The starting design was a 77-residue minibinder directed at a chemotaxis phosphatase CheX-like domain-containing protein from Actinomycetes. All structures and binding effects described here were computed, and none was measured.

Target sequence: MTTTTDTPVDTVVRVEDVRALLDGVWESFLGAEEPLLTAALPAHLGGWTAAVSVTGTWRAQITIEVVDPLARLVTAHMLGRDEEPAVEDVRDALGELVNMVGGNIKSLHHGTAMLSLPWVGYGEDAPPPLLRETCRLDLTWRGLPLRVLVHVSASAAAADERRHSG

Starting design: MEEKLRLYLNLEKEYEFFDGRLIPVYRIEIMVEDEEGNKASMVREFYSPDPDDEEQVERRIRMMIPLLINAFRRERR

Here is the predicted structure of the unmutated complex.
């Protein structure tokens, strides 16, 4: 037994690929003038959590944690408005943010998979899935912290394992 | 001030095979076009087993429109 069920999926969800996807989302929807920067962050950020699941031949959860001031700033930029956003708008914008990131990550992989509706909560951690963390990006935008996590598990379909057998 | 944009919206509910089952999938596509023929589009697909999720689809469209228009204006140059 030389092939493992978990290893092939880890090689296709690389931290630099997720970082490039995030940079693209920012450039397209939030502006390119101020970059995302790598930072050292505490284990618990507080604030908002947005998550989306991928289900199919490949299973994952994408999670974005973001402090409240940054969530409000991102929402204002996405809507193209300079007024303080309503909480409902923040929730919906974070849902769209995690959906864009999750959709881009899904598109990096072969196989049939679907995105769930996003989950968004304030003051709550997303439930940890029975999945392995394969990507963790601790970042700031305009000096405010966010974290992107990807947890992945091989699904019951064995598409990645066949590459080692053939 | 010659900003005239056309917005097109297509909303579909379809069923797709996943893991041996037919699962309902919503597909939202919006496209924006200016008078010079420049275009941009945005597509969202997600599954939902719950009839109440159609209200969520409406909220998604409301968020998608300003996102697409702002991105289109930013990149059309």
């Amino acid at each position: 037994m030389t092939t493992t069920t978990d290893t092939p999926v880890d090689t296709v969800v690389r931290v630099e690929d997720v970082r490039a996807l995030l940079d693209g989302v920012w450039e397209s929807f939030l502006g390119a003038e101020e970059p995302l920067l790598t930072a050292a962050l505490p284990a618990h950020l507080g604030g908002w959590t947005a998550a989306v699941s991928v289900t199919g031949t490949w299973r994952a959860q994408i999670t974005i944690e973001v402090v409240d001031p940054l969530a409000r700033l991102v929402t204002a930029h996405m809507l193209g408005r300079d007024e303080e956003p309503a909480v409902e708008d923040v929730r919906d914008a974070l849902g769209e943010l995690v959906n864009m990131v999750g959709g881009n990550i899904k598109s990096l992989h072969h196989g049939t998979a679907m995105l769930s509706l996003p989950w968004v909560g304030y003051g709550e951690d997303a439930p940890p899935p029975l999945l392995r963390e394969t990507c963790r990006l601790d970042l700031t935008w305009r000096g405010l912290p966010l974290r992107v996590l990807v947890h992945v598990s091989a699904s019951a379909a064995a598409a990645d394992e066949r590459r080692h057998s053939g | 001030m010659e900003e005239k944009l056309r917005l097109y919206l297509n909303l579909e509910k379809e069923y797709e095979f996943f893991d041996g089952r037919l699962i309902p999938v919503y597909r939202i596509e919006i496209m924006v076009e200016d008078e010079e023929g420049n275009k941009a589009s945005m597509v969202r697909e997600f599954y939902s087993p719950d009839p109440d999720d159609e209200e969520q689809v409406e909220r998604r469209i409301r968020m998608m429109i300003p996102l697409l228009i702002n991105a289109f204006r930013r990149e059309r140059r």

The binder met the target with a sheet edge and a helix. In its third strand, Tyr47 formed a backbone hydrogen bond with target Leu115, Phe46 lay against target Leu117, and Arg44 made a salt bridge with target Glu96. Along the binder's helix, Arg60 also paired with Glu96, Met63 and Leu67 rested on the target's helices, and Arg74 reached the backbone of target Ser28.

## Trial 1: F18V

The F18V mutation was predicted to leave binding about the same, and it was not kept. Phe18, in the binder's first strand, had covered target Gly56, Thr112, Ala113 and Met114, whereas the smaller valine made no lasting contact. The ring therefore appeared to contribute little, despite the surface it touched.

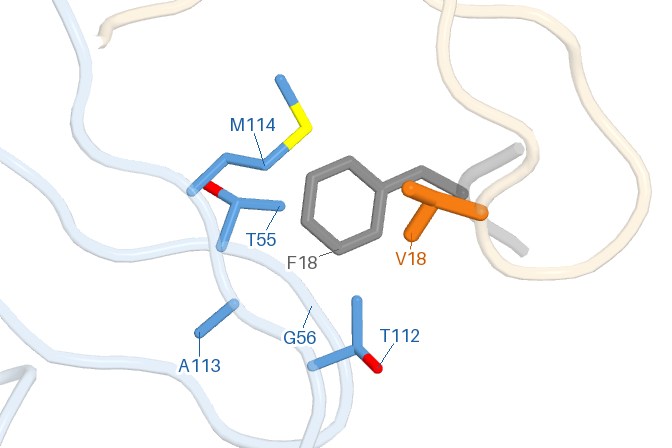
F18V near target Thr55, Gly56 and Thr112 to Met114, with the old side chain in gray, the new one in orange and target residues in blue. Here and below, any dashes link polar atoms that lie close in one sampled model; only those that persist from model to model count as bonds in the text.

## Trial 2: R74E

Introducing R74E was predicted to weaken binding, and the arginine stayed. From the binder's helix, Arg74 had hydrogen-bonded to the backbone of target Ser28. The variant could not be placed reliably on the target. Glutamate cannot donate a hydrogen bond to a backbone carbonyl, which may account for the loss.

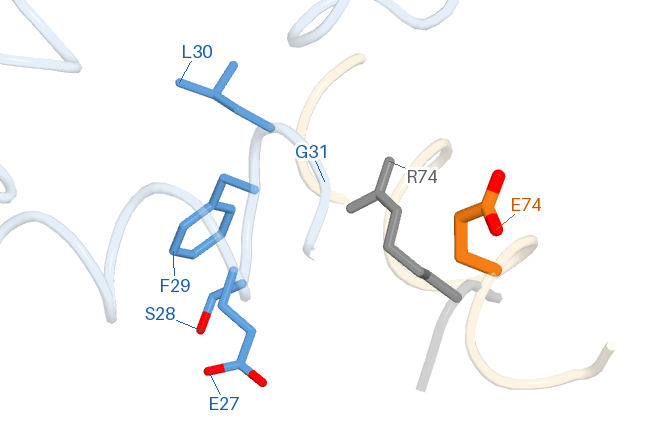
R74E beside target residues Glu27 to Gly31.

## Trial 3: M64A

With M64A, predicted binding was essentially unchanged, so the working design stood. Met64 in the binder's helix had only grazed target Glu96, and alanine made no persistent contact. This side chain seemed to add little to the interface.

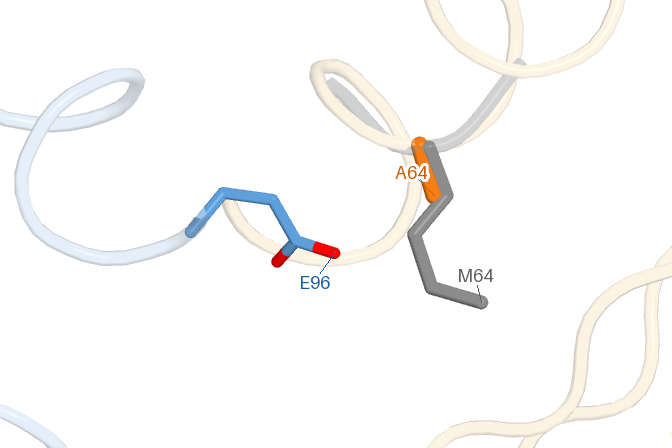
M64A with target Glu96.

## Trial 4: L67Q

L67Q was predicted to weaken binding greatly and was discarded. Leu67 in the binder's helix had nestled against target Phe29 and Met78, and the glutamine variant had no dependable bound arrangement. Burying an amide among nonpolar side chains strips it of water without replacing its hydrogen bonds, a likely cause here.

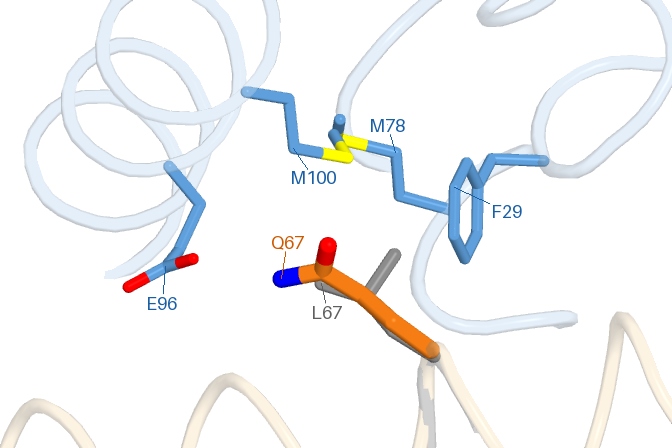
L67Q overlaid on the earlier design's pose, with target Phe29, Met78, Glu96 and Met100.

## Trial 5: F18Y and M63K

Together, F18Y and M63K were predicted to weaken binding severely, and neither was retained. Binder Phe18 had lain near target Met114, while Met63 in the binder's helix had fitted among target Leu79, Asp92, Ala93 and Glu96. The variant's placement was uncertain. Burying lysine's charge could have been costly, even near acidic residues, but its effect could not be separated from that of the tyrosine hydroxyl.

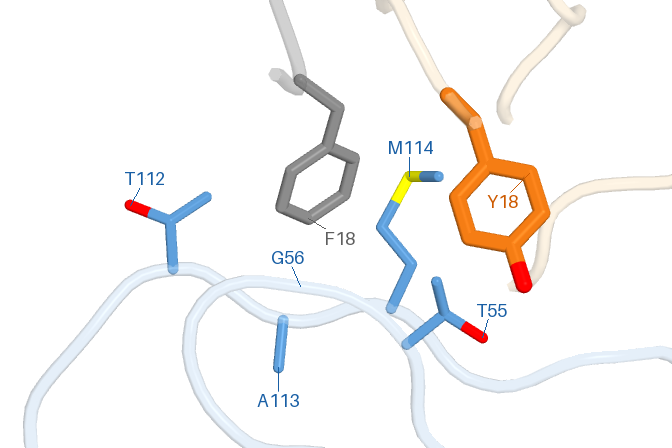
F18Y overlaid on the earlier design's pose, with target Thr55, Gly56 and Thr112 to Met114.

## Trial 6: P49A and P66R

The pair P49A and P66R was predicted to strengthen binding, and both entered the working design. Position 49, in a binder loop, made no steady contact as either residue. In the helix, Arg66 preserved the proline's contact with target Leu79 and added a salt bridge to target Asp89, although it approached the like charge of target Arg81.

Binder Arg60 and Asn70 gained contacts with target Asn99 and Leu79, respectively, while binder Ile23 left target Met114 and Met63 left target Glu96. The salt bridge and the removal of a proline from a helix were plausible benefits, but neither mutation was tested alone.

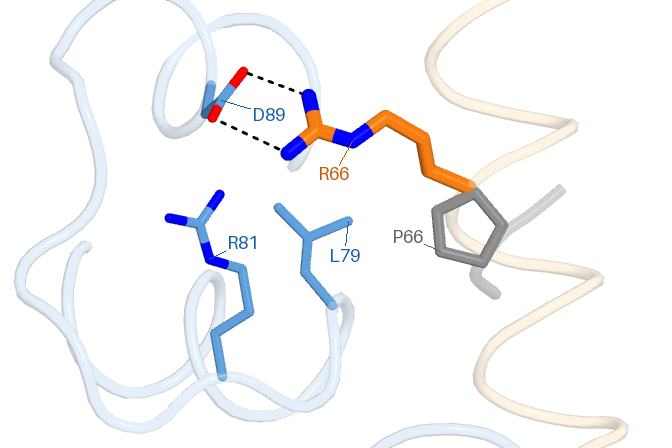
P66R with target Leu79, Arg81 and Asp89.

## Trial 7: R74Y

Binding was predicted to weaken with R74Y, which was set aside. In the working design, binder Arg74 now hydrogen-bonded to the backbones of target Phe29 and His77. Tyrosine merely brushed target Gly31 and Glu33. Taken with the glutamate result, this suggested that the site suited a long, flexible, positively charged hydrogen-bond donor.

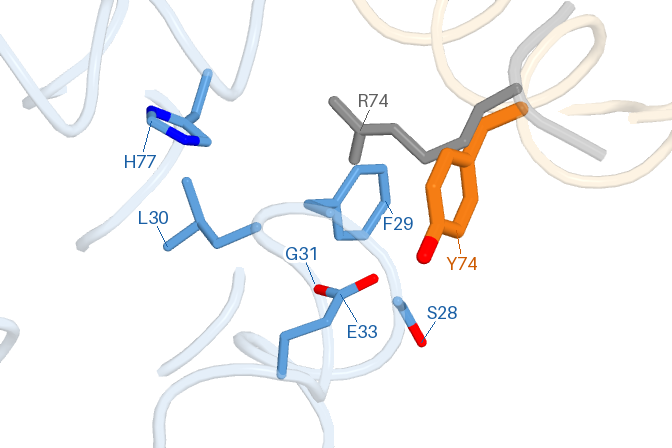
R74Y with target Ser28 to Gly31, Glu33 and His77.

## Trial 8: S48I

S48I was predicted to strengthen binding and was carried forward. Ser48, at the end of the binder's third strand, had scarcely reached target Leu117, whereas isoleucine sat against it. A larger, nonpolar side chain that favors strands probably covered this leucine better. In the binder's helix, Met63 regained target Glu96 and Leu67 reached target Leu79, while Arg60 lost its hold on target Asn99.

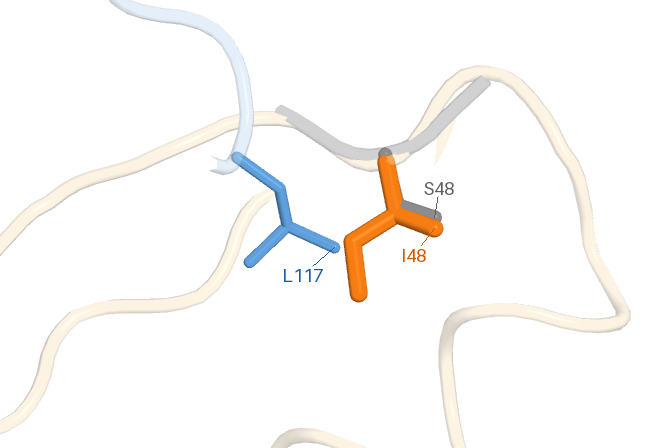
S48I with target Leu117.

## Trial 9: N70V

No clear change in binding was predicted for N70V, so asparagine remained. Asn70 in the binder's helix had hydrogen-bonded to the backbones of target His77 and Met78 and touched target Leu79. Valine kept only the leucine contact, and binder Phe18, Met42 and Ile48 slipped from target Met114, Phe29 and Leu117, respectively. The hydrogen bonds seemed dispensable, perhaps because they had only replaced similar bonds to water.

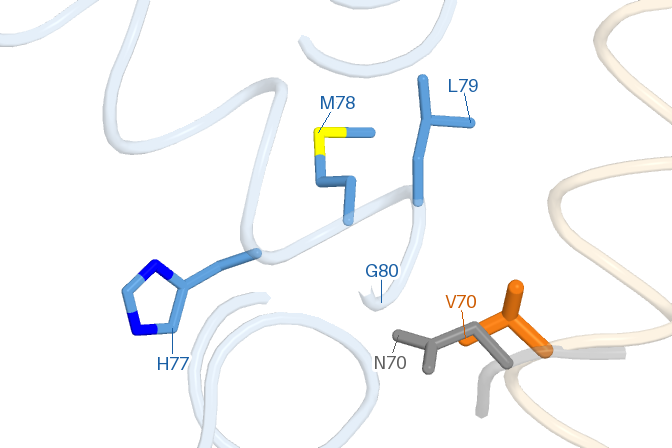
N70V beside target residues His77 to Gly80.

## Trial 10: D53N

The D53N mutation was predicted to weaken binding sharply and was rejected. Asp53, at the start of the binder's helix, had rested against target Leu117. Asparagine touched it only lightly, and binder Leu67 lost target Leu79. These small shifts did not explain so large an effect. Aspartate often stabilizes the first turn of a helix, so the charge may have mattered to the binder's own shape.

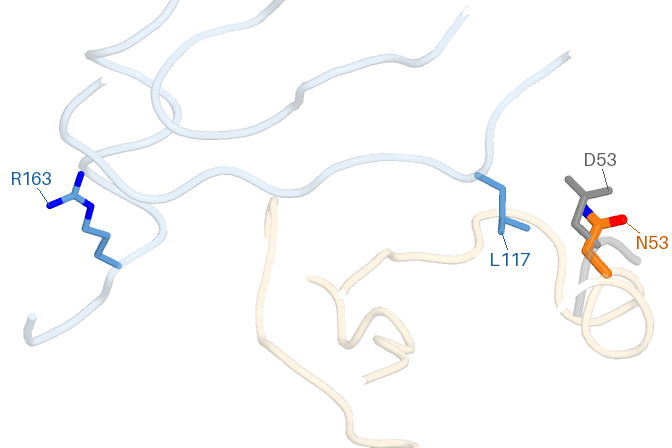
D53N with target Leu117 and Arg163.

## Trial 11: F18L and D19E

Combining F18L with D19E left predicted binding about where it was, and neither was adopted. Binder Phe18 had touched target Thr55 and Met114, while leucine kept only Thr55. In the adjoining binder loop, Asp19 had lacked a steady partner, but Glu19 reached Thr55 and formed a salt bridge with the target's Arg59. Binder Glu45 also met target Met114. Gains and losses may have cancelled, or all these contacts may have been minor.

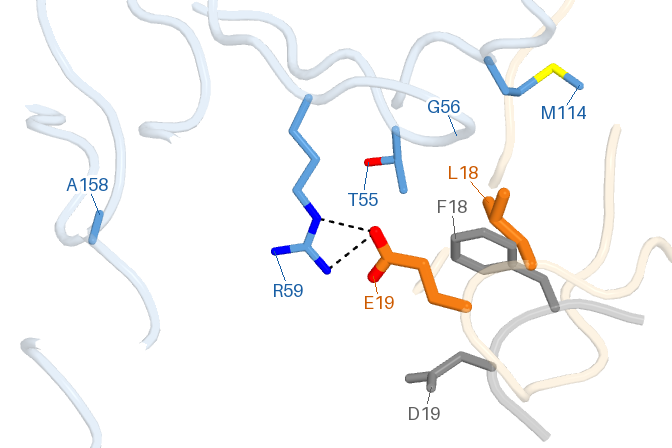
F18L and D19E with target Thr55, Gly56, Arg59, Met114 and Ala158.

## Trial 12: F46V

F46V was predicted to weaken binding, so phenylalanine was retained. Phe46, in the binder's third strand, had lain against target Leu117, which valine hardly reached. Neighboring Tyr47 also lost its hydrogen bond and packing with target Thr55 and its backbone bond to target Leu115. The large ring apparently both covered the leucine and helped hold the strands together.

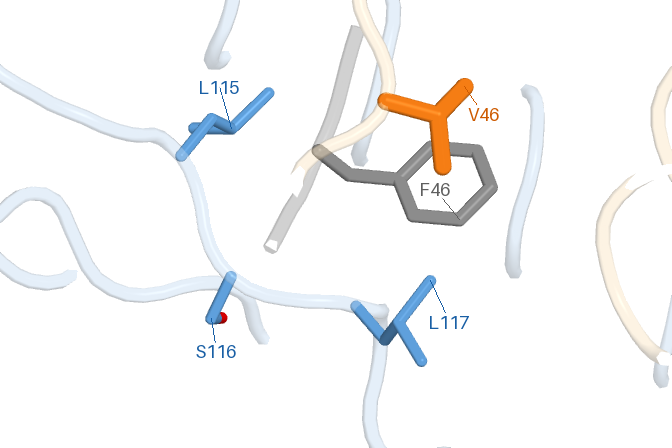
F46V with target Leu115, Ser116 and Leu117.

## Trial 13: Y47F and M63N

Y47F and M63N in combination were predicted to weaken binding greatly, and both were dropped. Binder Tyr47 had hydrogen-bonded to target Thr55, lain across target Met114 to Ser116, and paired its backbone with target Leu115 and Leu117. Binder Met63 had occupied its site between target Leu79 and Glu96. No reliable complex emerged for the variant. Removing the tyrosine hydroxyl, making position 63 shorter and polar, or both could have been responsible.

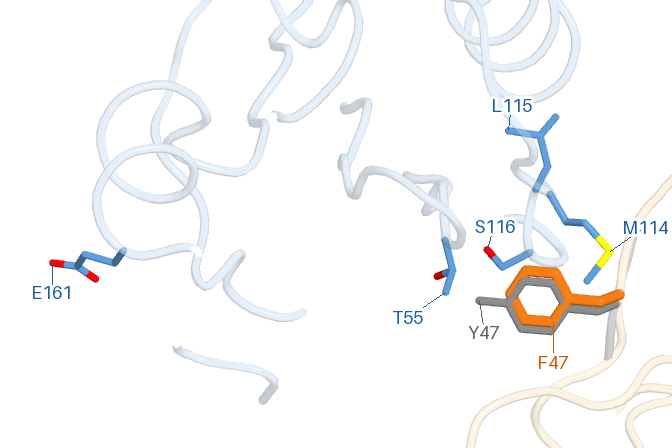
Y47F with target Thr55, Met114 to Ser116 and Glu161.

## Trial 14: L67V

Binding was predicted to strengthen with L67V, which joined the working design. Binder Leu67 had touched target Phe29, Met78, Leu79 and Glu96. Valine kept only Phe29 and Met78, while binder Arg60 gained a hydrogen bond to the backbone of target Asp92. The smaller side chain may have let the helix settle more comfortably while preserving the nonpolar character that glutamine had lacked.

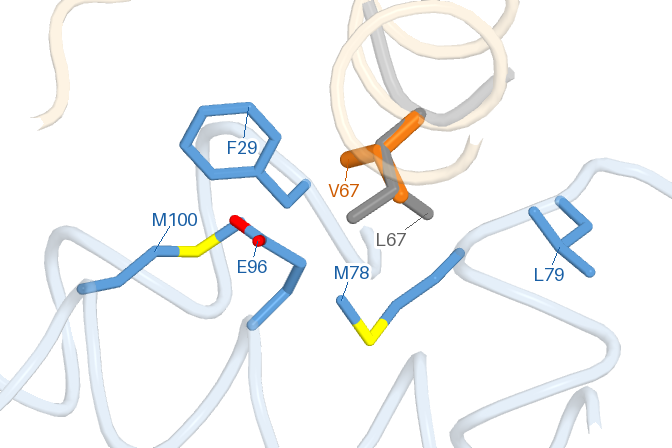
L67V with target Phe29, Met78, Leu79, Glu96 and Met100.

## Trial 15: R21E

R21E was predicted to have little effect on binding and was not taken forward. Neither residue at this position in the binder's second strand made steady contact with the target, which probably explained why reversing the charge was tolerated. Elsewhere, the binder's Arg59 came to rest against target Asp92.

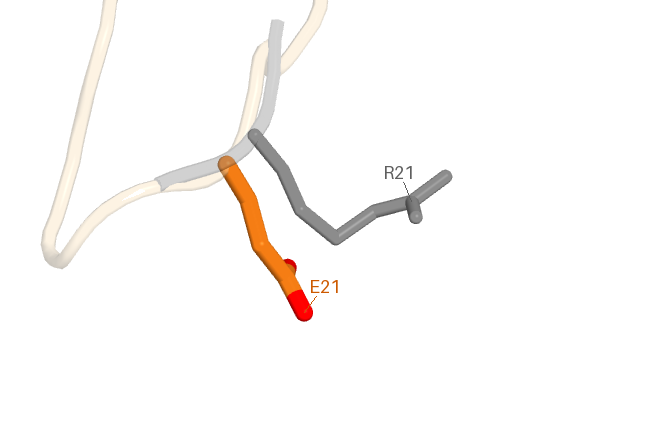
R21E, with no target residue close enough to be drawn.

## Trial 16: M63N

On its own, M63N was predicted to weaken binding severely, and methionine stayed. Binder Met63 had spanned target Asp89, Asp92, Ala93 and Glu96. Asparagine hydrogen-bonded to Asp92 and still touched Glu96, but no longer reached Asp89 or Ala93. Binder Val67 gained contact with Glu96, while Arg44 lost its salt bridge to that residue and Arg60 lost its bond to the Asp92 backbone.

The site thus seemed to need a long, nonpolar side chain despite its acidic rim, a reading consistent with the earlier lysine variant. M63N might also have accounted for the loss in trial 13, leaving the effect of Y47F unknown.

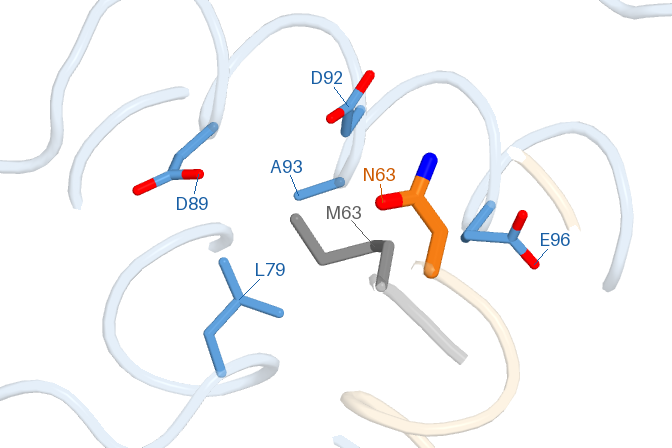
M63N with target Leu79, Asp89, Asp92, Ala93 and Glu96.

## The final design

The best design overall carried S48I, P49A, P66R and L67V. It was predicted to bind far more strongly than the starting design, and its interface was modelled with confidence.

Final design: MEEKLRLYLNLEKEYEFFDGRLIPVYRIEIMVEDEEGNKASMVREFYIADPDDEEQVERRIRMMIRVLINAFRRERR

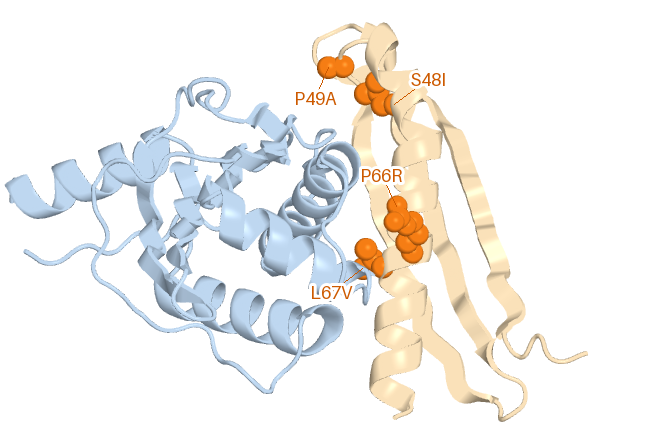
The final complex, with the target in pale blue, the binder in pale orange and the side chains that differ from the start as orange spheres.

## What this target wants from a binder

The predictions favored a binder strand paired with the backbone of target Leu115 and Leu117, with bulky nonpolar residues, Phe46 and Ile48, covering Leu117. Binder Tyr47 made the backbone pairing, although the value of its hydroxyl remained unresolved.

On the binder's helix, they favored methionine at position 63 against target Ala93 and a compact nonpolar residue at 67 against target Phe29 and Met78. Arginine was preferred at 74 for reaching the target's backbone, and aspartate over asparagine at 53. Binder arginines at 44, 59, 60 and 66 complemented target Asp89, Asp92 and Glu96, though none of them was tested in isolation.

Binder positions 18, 19, 21, 64 and 70 tolerated at least some substitution. The changes to avoid, according to the predictions, were polar residues at 63 or 67, a small side chain at 46, removal of the charge at 53, and replacement of Arg74 with an acidic or aromatic residue.